A binder for this site on bacterial NADH-quinone oxidoreductase subunit C had to cover aromatic and aliphatic side chains interspersed with charged ones. The chemical problem was to bury the nonpolar surface without depriving the neighboring acids and bases of water or a partner.

The target sequence was: MDNDSILAFIKTRFPEAILGSHTFRNELTLIVERDCIGDIARFLKENEELDFNFLSDLCGVDRVQTDDVFEVVYHLYSIQKNHRLRIKVSVPSDESCIPTVTGIWKTADWHERETYDMFGIKFVGHPDLRKILTPEDFEGHPLRKDYPVDGRQPATLRDTYRRGEA

The starting design, a helical minibinder of 76 residues, was: HRMSELALFFLRRGDVSLKEIVTFLWENGYIDSEEAPRLLYRTLVARVFGNEELYDEVRAEVYAIVAENLREEAAQ

Backbone model:
Amino acid sequence: MDNDSILAFIKTRFPEAILGSHTFRNELTLIVERDCIGDIARFLKENEELDFNFLSDLCGVDRVQTDDVFEVVYHLYSIQKNHRLRIKVSVPSDESCIPTVTGIWKTADWHERETYDMFGIKFVGHPDLRKILTPEDFEGHPLRKDYPVDGRQPATLRDTYRRGEA
Amino acid sequence: HRMSELALFFLRRGDVSLKEIVTFLWENGYIDSEEAPRLLYRTLVARVFGNEELYDEVRAEVYAIVAENLREEAAQ
């Protein structure tokens, strides 16, 4: 299915949940309403024509300085259909929560915990949302742009997450 | 042939991270829910702290899993 057909198919089912879309270098990106991500993700996985059976990555982006949000980015792929989709969901910096997708892709369990540890974004409904890399008594979230870099965290950590977005 | 699908995923993407490879292996049952988090954690640590030795160790482990499964599927 090509990008225009994918967009039309999703917009027909979720006309008010798609806040925007764009294509760059033949990769379709959808901007999705936070509260609809769970329903949209399930539709994407379970619909036979879409068949997005592979969540290849889930990561966070700090956009607080420009838009006062954190962004959650989902990289989806259908190996059988040979099509891909990127989804972006903004969450307010002062209410950084989003529904979990662990019920849809089992690997989201780890990726959501990683994103929580790095950014403080809470995944509502996650079965065991706890830190992975930073110690339990560690203060702050090391990939936020306002996190001090004075020897607590290498700056390369933020660059690593930004490259995963490309 | 799921390993052929991984090879197609690599060719079509052109730049696939160790995180994405381990995620694929986990999603498709080549590694279980105990091994996959251990590989993902070590991949994250290696990238975050620039530990090239650890990165090479994890890459070698992941590619050994891929190679073994490719041989098994080719023999079928």

All structures and binding effects were predicted in silico, and none was measured. In the starting model, binder helix 1 lay against target Phe54, Tyr77 and Ile79, helix 2 ran from target Phe54 toward Thr107 and His111, and helix 3 covered target Trp110, Ile132 and Leu133. Each mutant was built on the incumbent, the best design at that point, and compared with it. All replacements were in the binder.

The first replacement, L44F, altered a helix 3 leucine that touched target Trp110, Glu114 and Leu133. Placed in the starting design, it shifted predicted binding favorably, and the mutant became the incumbent. In an adjusted pose, the phenylalanine stayed against target Glu114 and Leu133, left Trp110, and reached Met118, Ile132 and Tyr161. The larger ring probably filled this mostly nonpolar recess more completely than leucine had.

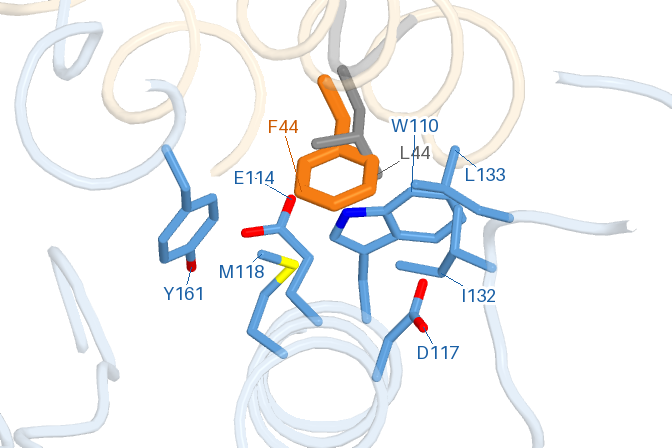
L44F is shown with target Trp110, Glu114, Met118, Ile132, Leu133 and Tyr161, with the old side chain in gray, the new one in orange and target residues in blue. Here and below, any dashes link polar atoms that lie close in one sampled model; some don't hold up in repeat predictions, and the text doesn't count them.

L40W enlarged binder Leu40, which rested on target Trp110 one helical turn away. It rendered the modelled binder less sticky toward the target and was not retained. The indole touched both Trp110 and His111 of the target, but the pose moved, and the hydrogen bonds from binder Thr23 to target His111 and from the binder Trp26 backbone to target Lys106 were lost. The added bulk may have disturbed the seating of helix 2.

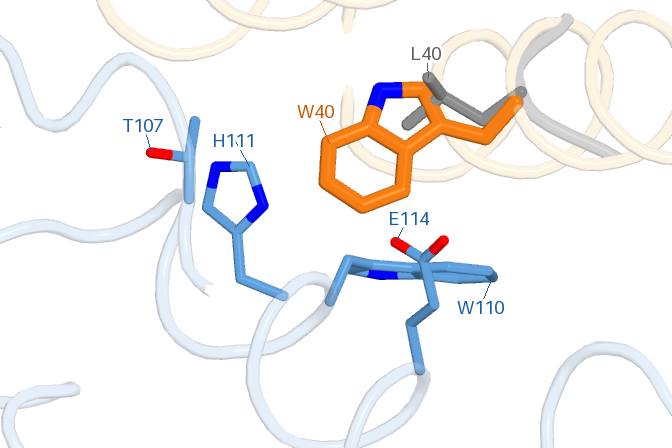
L40W is shown near target Thr107, Trp110, His111 and Glu114, with mutant and incumbent superposed.

T23N changed a helix 2 threonine that lay against target Phe54, Thr107 and His111 and hydrogen-bonded to the histidine. The computed effect on the interaction was unfavorable, and threonine was kept. Asparagine preserved these contacts and added a hydrogen bond to the target Ser56 backbone, but binder Glu27 lost its hold on target Thr107 as the pose shifted. The extra bond may not have repaid that loss or the cost of burying a polar amide beside an aromatic ring.

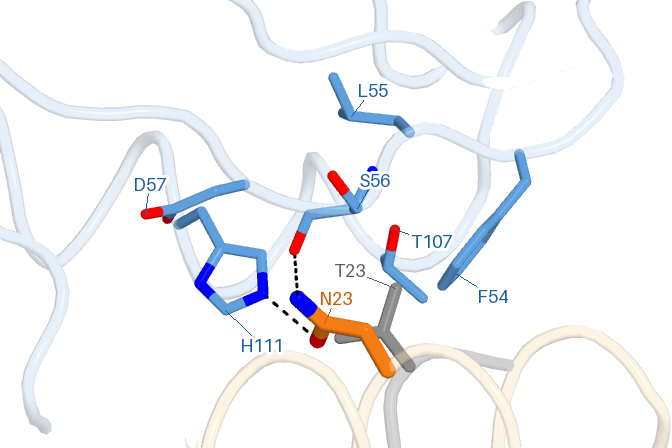
T23N is shown with target Phe54, Ser56, Thr107 and His111.

R12K/L40I combined two conservative replacements. Binder Arg12 had hydrogen-bonded to the backbone of target Ile79 and Gln80 and leaned on Asn82, while binder Leu40 touched target Trp110. The predicted change in binding was a large decrease, and the pair was discarded. The mutant could not be placed reliably on the target. Lysine lacks the broad hydrogen-bonding edge of arginine, and isoleucine branches closer to the helix backbone, but neither replacement was tested alone, so the cause remained open.

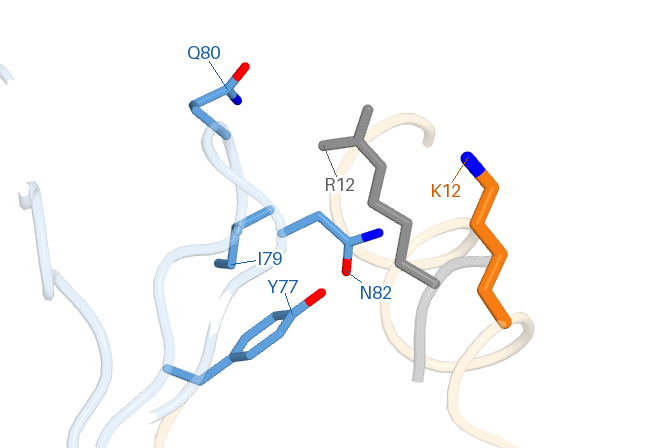
R12K is shown near target Tyr77, Ile79, Gln80 and Asn82, with mutant and incumbent superposed.

F44Y/R47W altered binder Phe44, seated among target Glu114, Met118, Ile132, Leu133 and Tyr161, together with binder Arg47, which only grazed target Thr160 and Tyr161. The mutant's predicted affinity for the target decreased sharply, and the incumbent stood. No dependable binding geometry emerged. A hydroxyl in the nonpolar recess or a bulky indole at its edge could each have been disruptive, and their effects could not be separated.

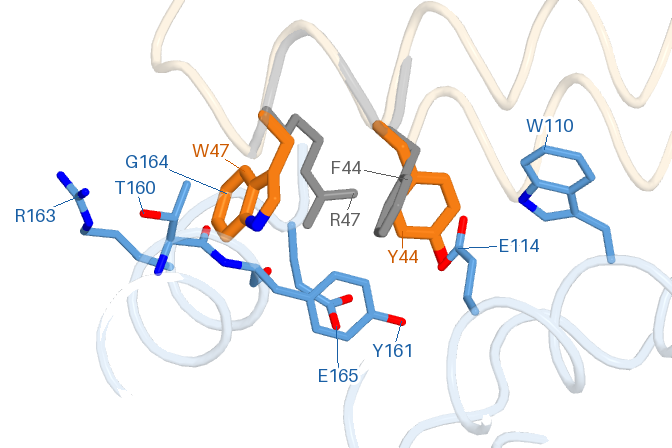
F44Y/R47W is shown near target Trp110, Glu114, Thr160 and Tyr161, with mutant and incumbent superposed.

F49W replaced a phenylalanine farther along helix 3 that rested against target Phe138. Introduced into the incumbent, it shifted predicted binding unfavorably and was dropped. The tryptophan gave up that contact and merely brushed target Arg158, while target Tyr161 exchanged binder Phe44 for binder Tyr41 as its partner. The larger ring apparently did not fit where the smaller one had lain.

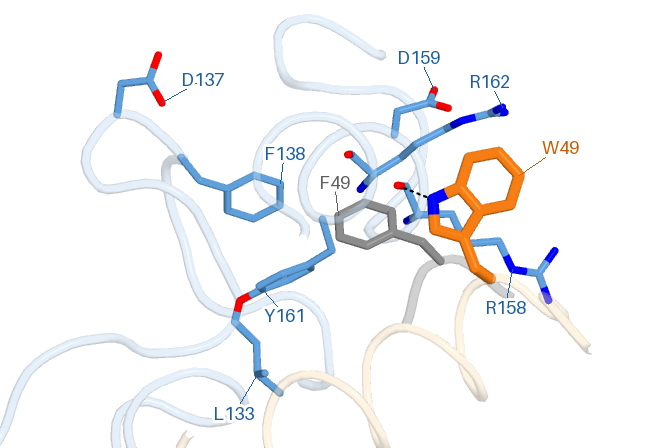
F49W is shown with target Leu133, Phe138, Arg158 and Tyr161.

V48E put an acid in place of binder Val48, which made only glancing contact with target Leu133, Leu157 and Thr160. It made the binder stickier in the prediction, and the mutant became the incumbent. The glutamate was itself only marginally in contact with target Met118 and Leu133. As the pose shifted, binder Glu27 came against target Lys106 and binder Phe44 left target Tyr161. These contacts did not explain the gain.

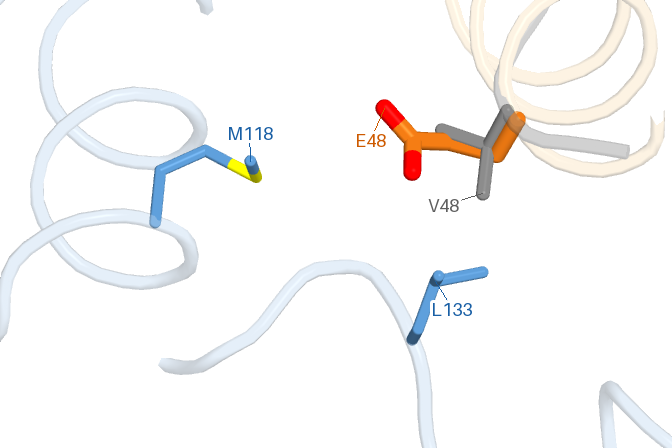
V48E is shown near target Met118 and Leu133, with mutant and incumbent superposed.

E27R reversed the charge of binder Glu27, which lay against target Trp105, Lys106 and Thr107 and hydrogen-bonded to the backbone of the latter two and to the threonine side chain. The modelled effect was strongly unfavorable, so glutamate stayed. No credible pose was obtained. A carboxylate accepts hydrogen bonds from backbone amides and hydroxyls, whereas arginine is a donor, so the replacement probably dismantled this network while bringing positive charge near target Lys106.

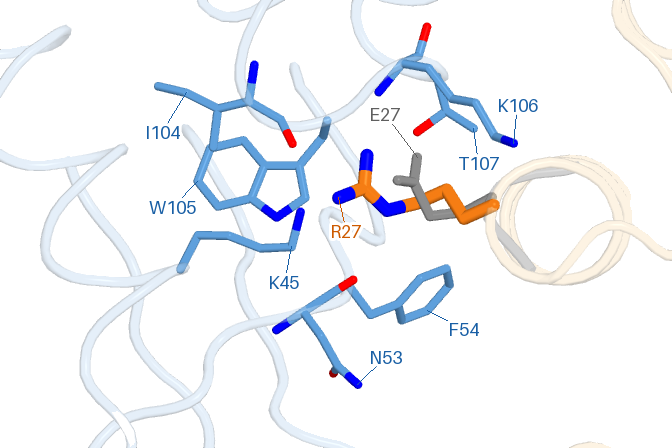
E27R is shown near target Lys45, Trp105, Lys106 and Thr107, with mutant and incumbent superposed.

P37Y exchanged a helix 3 proline whose only partner was target Trp110. The computed change in binding was an increase, and the replacement was carried forward. The tyrosine kept that contact and extended to target Asp109 and Arg113, touching and hydrogen-bonding to both. It plausibly suited this mixed surface because its ring could cover the tryptophan while its hydroxyl, both donor and acceptor, engaged the charged pair.

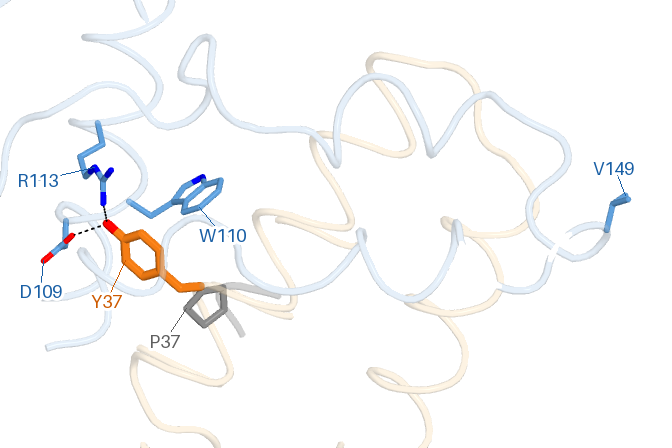
P37Y is shown with target Asp109, Trp110 and Arg113.

K19R kept the positive charge of binder Lys19, which formed salt bridges with target Asp57 and Glu114 and lay against His111. Predicted affinity decreased, and lysine was retained. Arginine maintained the salt bridges and hydrogen-bonded to target His111, but the pose moved and binder Tyr41 lost its contact with target Ile132 and its hydrogen bond to target Asp137. Accommodating the wider guanidinium group may have cost some fit along helix 3.

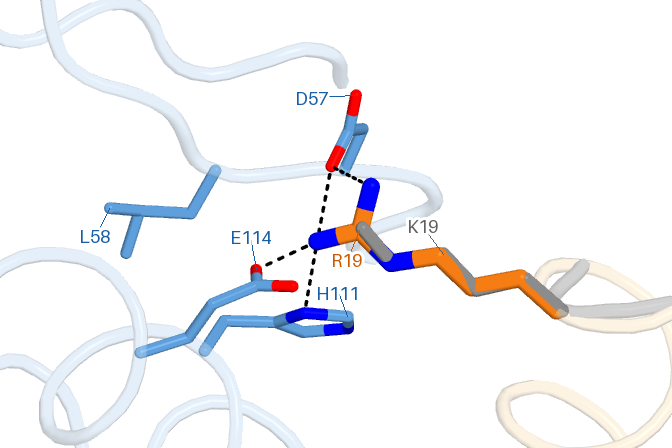
K19R is shown near target Asp57, His111 and Glu114, with mutant and incumbent superposed.

Y37S shortened binder Tyr37, which spanned target Asp109, Trp110 and Arg113, while keeping a hydroxyl. In the incumbent, this shifted predicted binding very unfavorably, and it was not adopted. Serine touched only target Trp110. In the altered pose, binder Tyr41 parted from target Ile132 and Asp137, and binder Glu27 from target Lys106. A hydroxyl alone was apparently insufficient without the reach and surface of the ring, consistent with the advantage of tyrosine over proline.

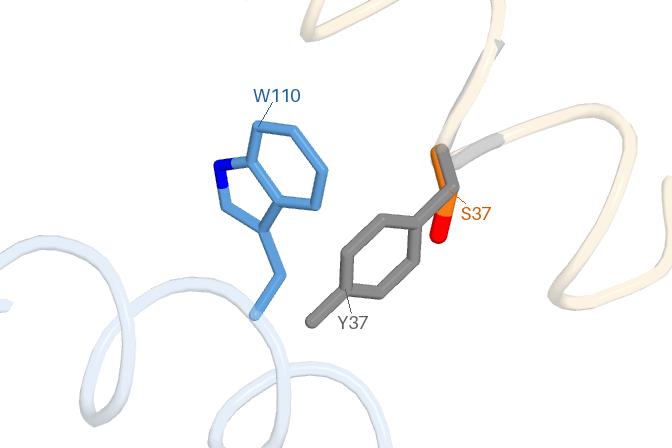
Y37S is shown near target Trp110, with mutant and incumbent superposed.

S33K/E57S changed binder Ser33 in helix 3, which had no persistent partner, and binder Glu57 in helix 4, which skimmed target Tyr147. Together they rendered the modelled binder stickier, and this mutant became the incumbent. Binder Lys33 formed a salt bridge with target Asp109, binder Ser57 made no lasting contact, and the hydrogen bond from binder Tyr41 to target Asp137 was lost as the pose adjusted. The new ion pair offered a plausible explanation, but neither replacement was examined separately.

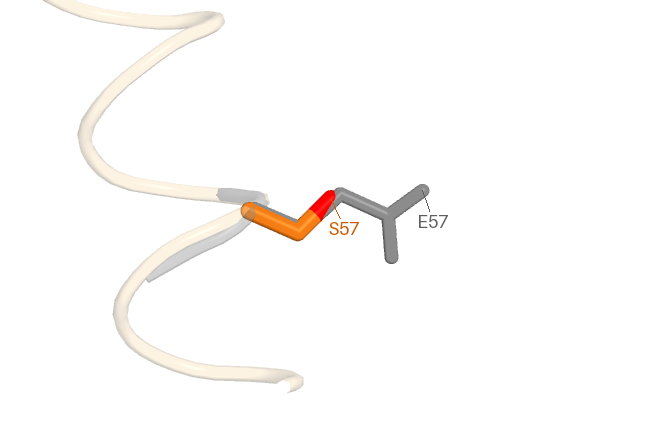
E57S is shown with mutant and incumbent superposed, and with no target residue near enough to be drawn.

K19N substituted a short, neutral amide for the binder lysine that bridged target Asp57 and Glu114 beside His111. The predicted effect was unfavorable, and the incumbent was unchanged. Asparagine found no stable partner. The binder resettled, losing the hydrogen bond from its Thr23 to target His111 and the contacts of its Glu5 and Phe9 with target Ile79 and Tyr77, respectively. The side chain presumably lacked both the length and the charge to engage the acids.

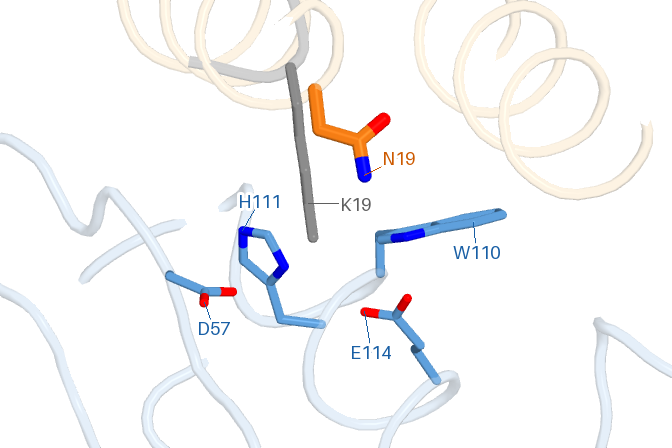
K19N is shown with target Asp57, Trp110, His111 and Glu114.

F9N removed the ring of binder Phe9, which lay on target Phe54, Tyr77 and Ile79. The computed change in binding was a decrease, so phenylalanine remained. Asparagine made no sustained contact. Binder Phe10 came against target Phe54 in the shifted pose, but binder Glu5 and Arg12 lost contacts with target Ile79, and Arg12 also left target Asn82. A small polar group probably could not hold helix 1 in place on this hydrophobic patch.

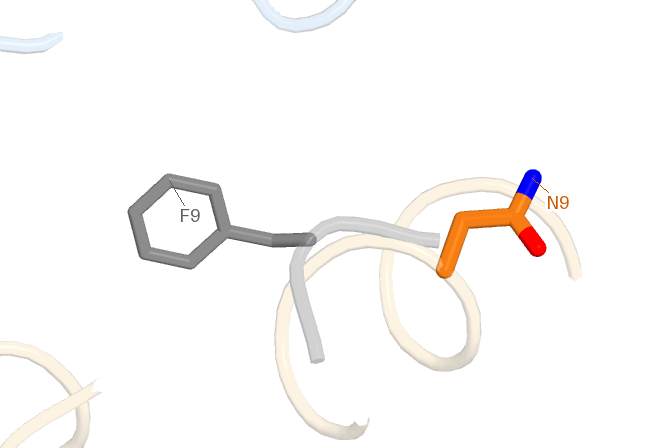
F9N is shown with mutant and incumbent superposed, and with no target residue within drawing distance.

K19L placed a nonpolar side chain where binder Lys19 paired with target Asp57 and Glu114 and touched His111. The mutant's predicted affinity decreased steeply, and it was set aside. Like asparagine, leucine kept no regular contact, and binder Thr23 again lost its hydrogen bond to target His111. The greater penalty may have arisen because a hydrocarbon offers nearby carboxylates neither a countercharge nor a hydrogen bond.

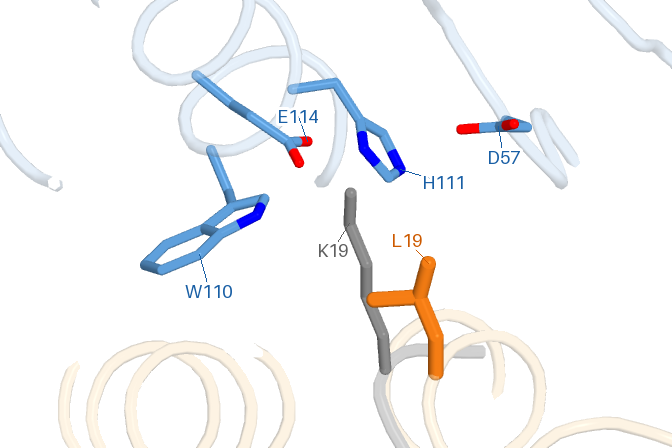
K19L is shown with target Asp57, Trp110, His111 and Glu114.

T23L removed the hydroxyl of binder Thr23, which touched target Phe54 and Thr107 and hydrogen-bonded to His111. Placed in the incumbent, it left predicted binding about where it was, and threonine was kept. Leucine lay against all of these residues without the hydrogen bond. The pose shifted, rearranging the helix 1 contacts and breaking the salt bridge from binder Lys19 to target Asp57. Added nonpolar contact may have offset the polar losses, which, alongside T23N, suggested that hydrophobic fit mattered here at least as much as hydrogen bonding.

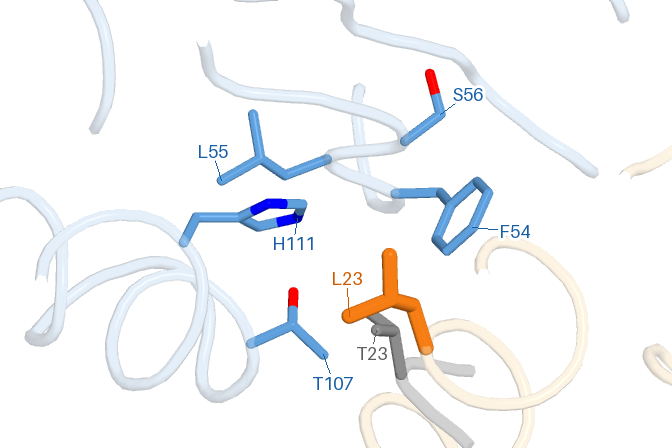
T23L is shown with target Phe54, Ser56, Thr107 and His111.

The best design overall carried S33K/P37Y/L44F/V48E/E57S. It was predicted to bind far better than the starting design, with a confidently modelled interface, and its sequence was: HRMSELALFFLRRGDVSLKEIVTFLWENGYIDKEEAYRLLYRTFVAREFGNEELYDSVRAEVYAIVAENLREEAAQ

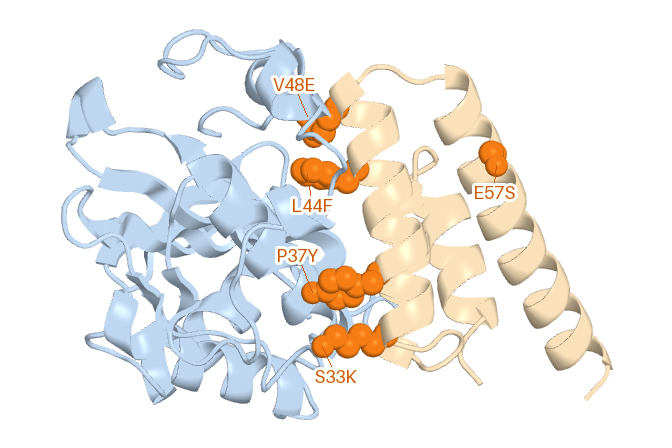
The whole final complex is shown with the target in pale blue, the binder in pale orange and the side chains that differ from the start as orange spheres.

The predictions favored a binder that covered the target's nonpolar patches with rings of suitable size. These were Phe9 on target Phe54, Tyr77 and Ile79, Phe44 beside target Trp110, Glu114 and Leu133, and Tyr37 across target Asp109, Trp110 and Arg113. Binder Phe24, Trp26 and Tyr41 also lay in the interface but were never varied. Among polar contacts, the predictions favored lysine at binder position 19 for target Asp57 and Glu114, and glutamate at position 27 for the target Lys106 and Thr107 backbone. Position 23 accepted threonine or leucine. Glutamate at 48 was preferred for unclear reasons, while Lys33, facing target Asp109, was supported only in combination with Ser57.

The predictions disfavored tryptophan at binder positions 40 and 49, small polar residues at 9 and 37, asparagine at 23, charge reversal at 27, and every tested alternative to Lys19, including arginine. R12K/L40I and F44Y/R47W were strongly disfavored as pairs. An added contact was no guarantee of better predicted binding when the binder shifted and gave up contacts elsewhere.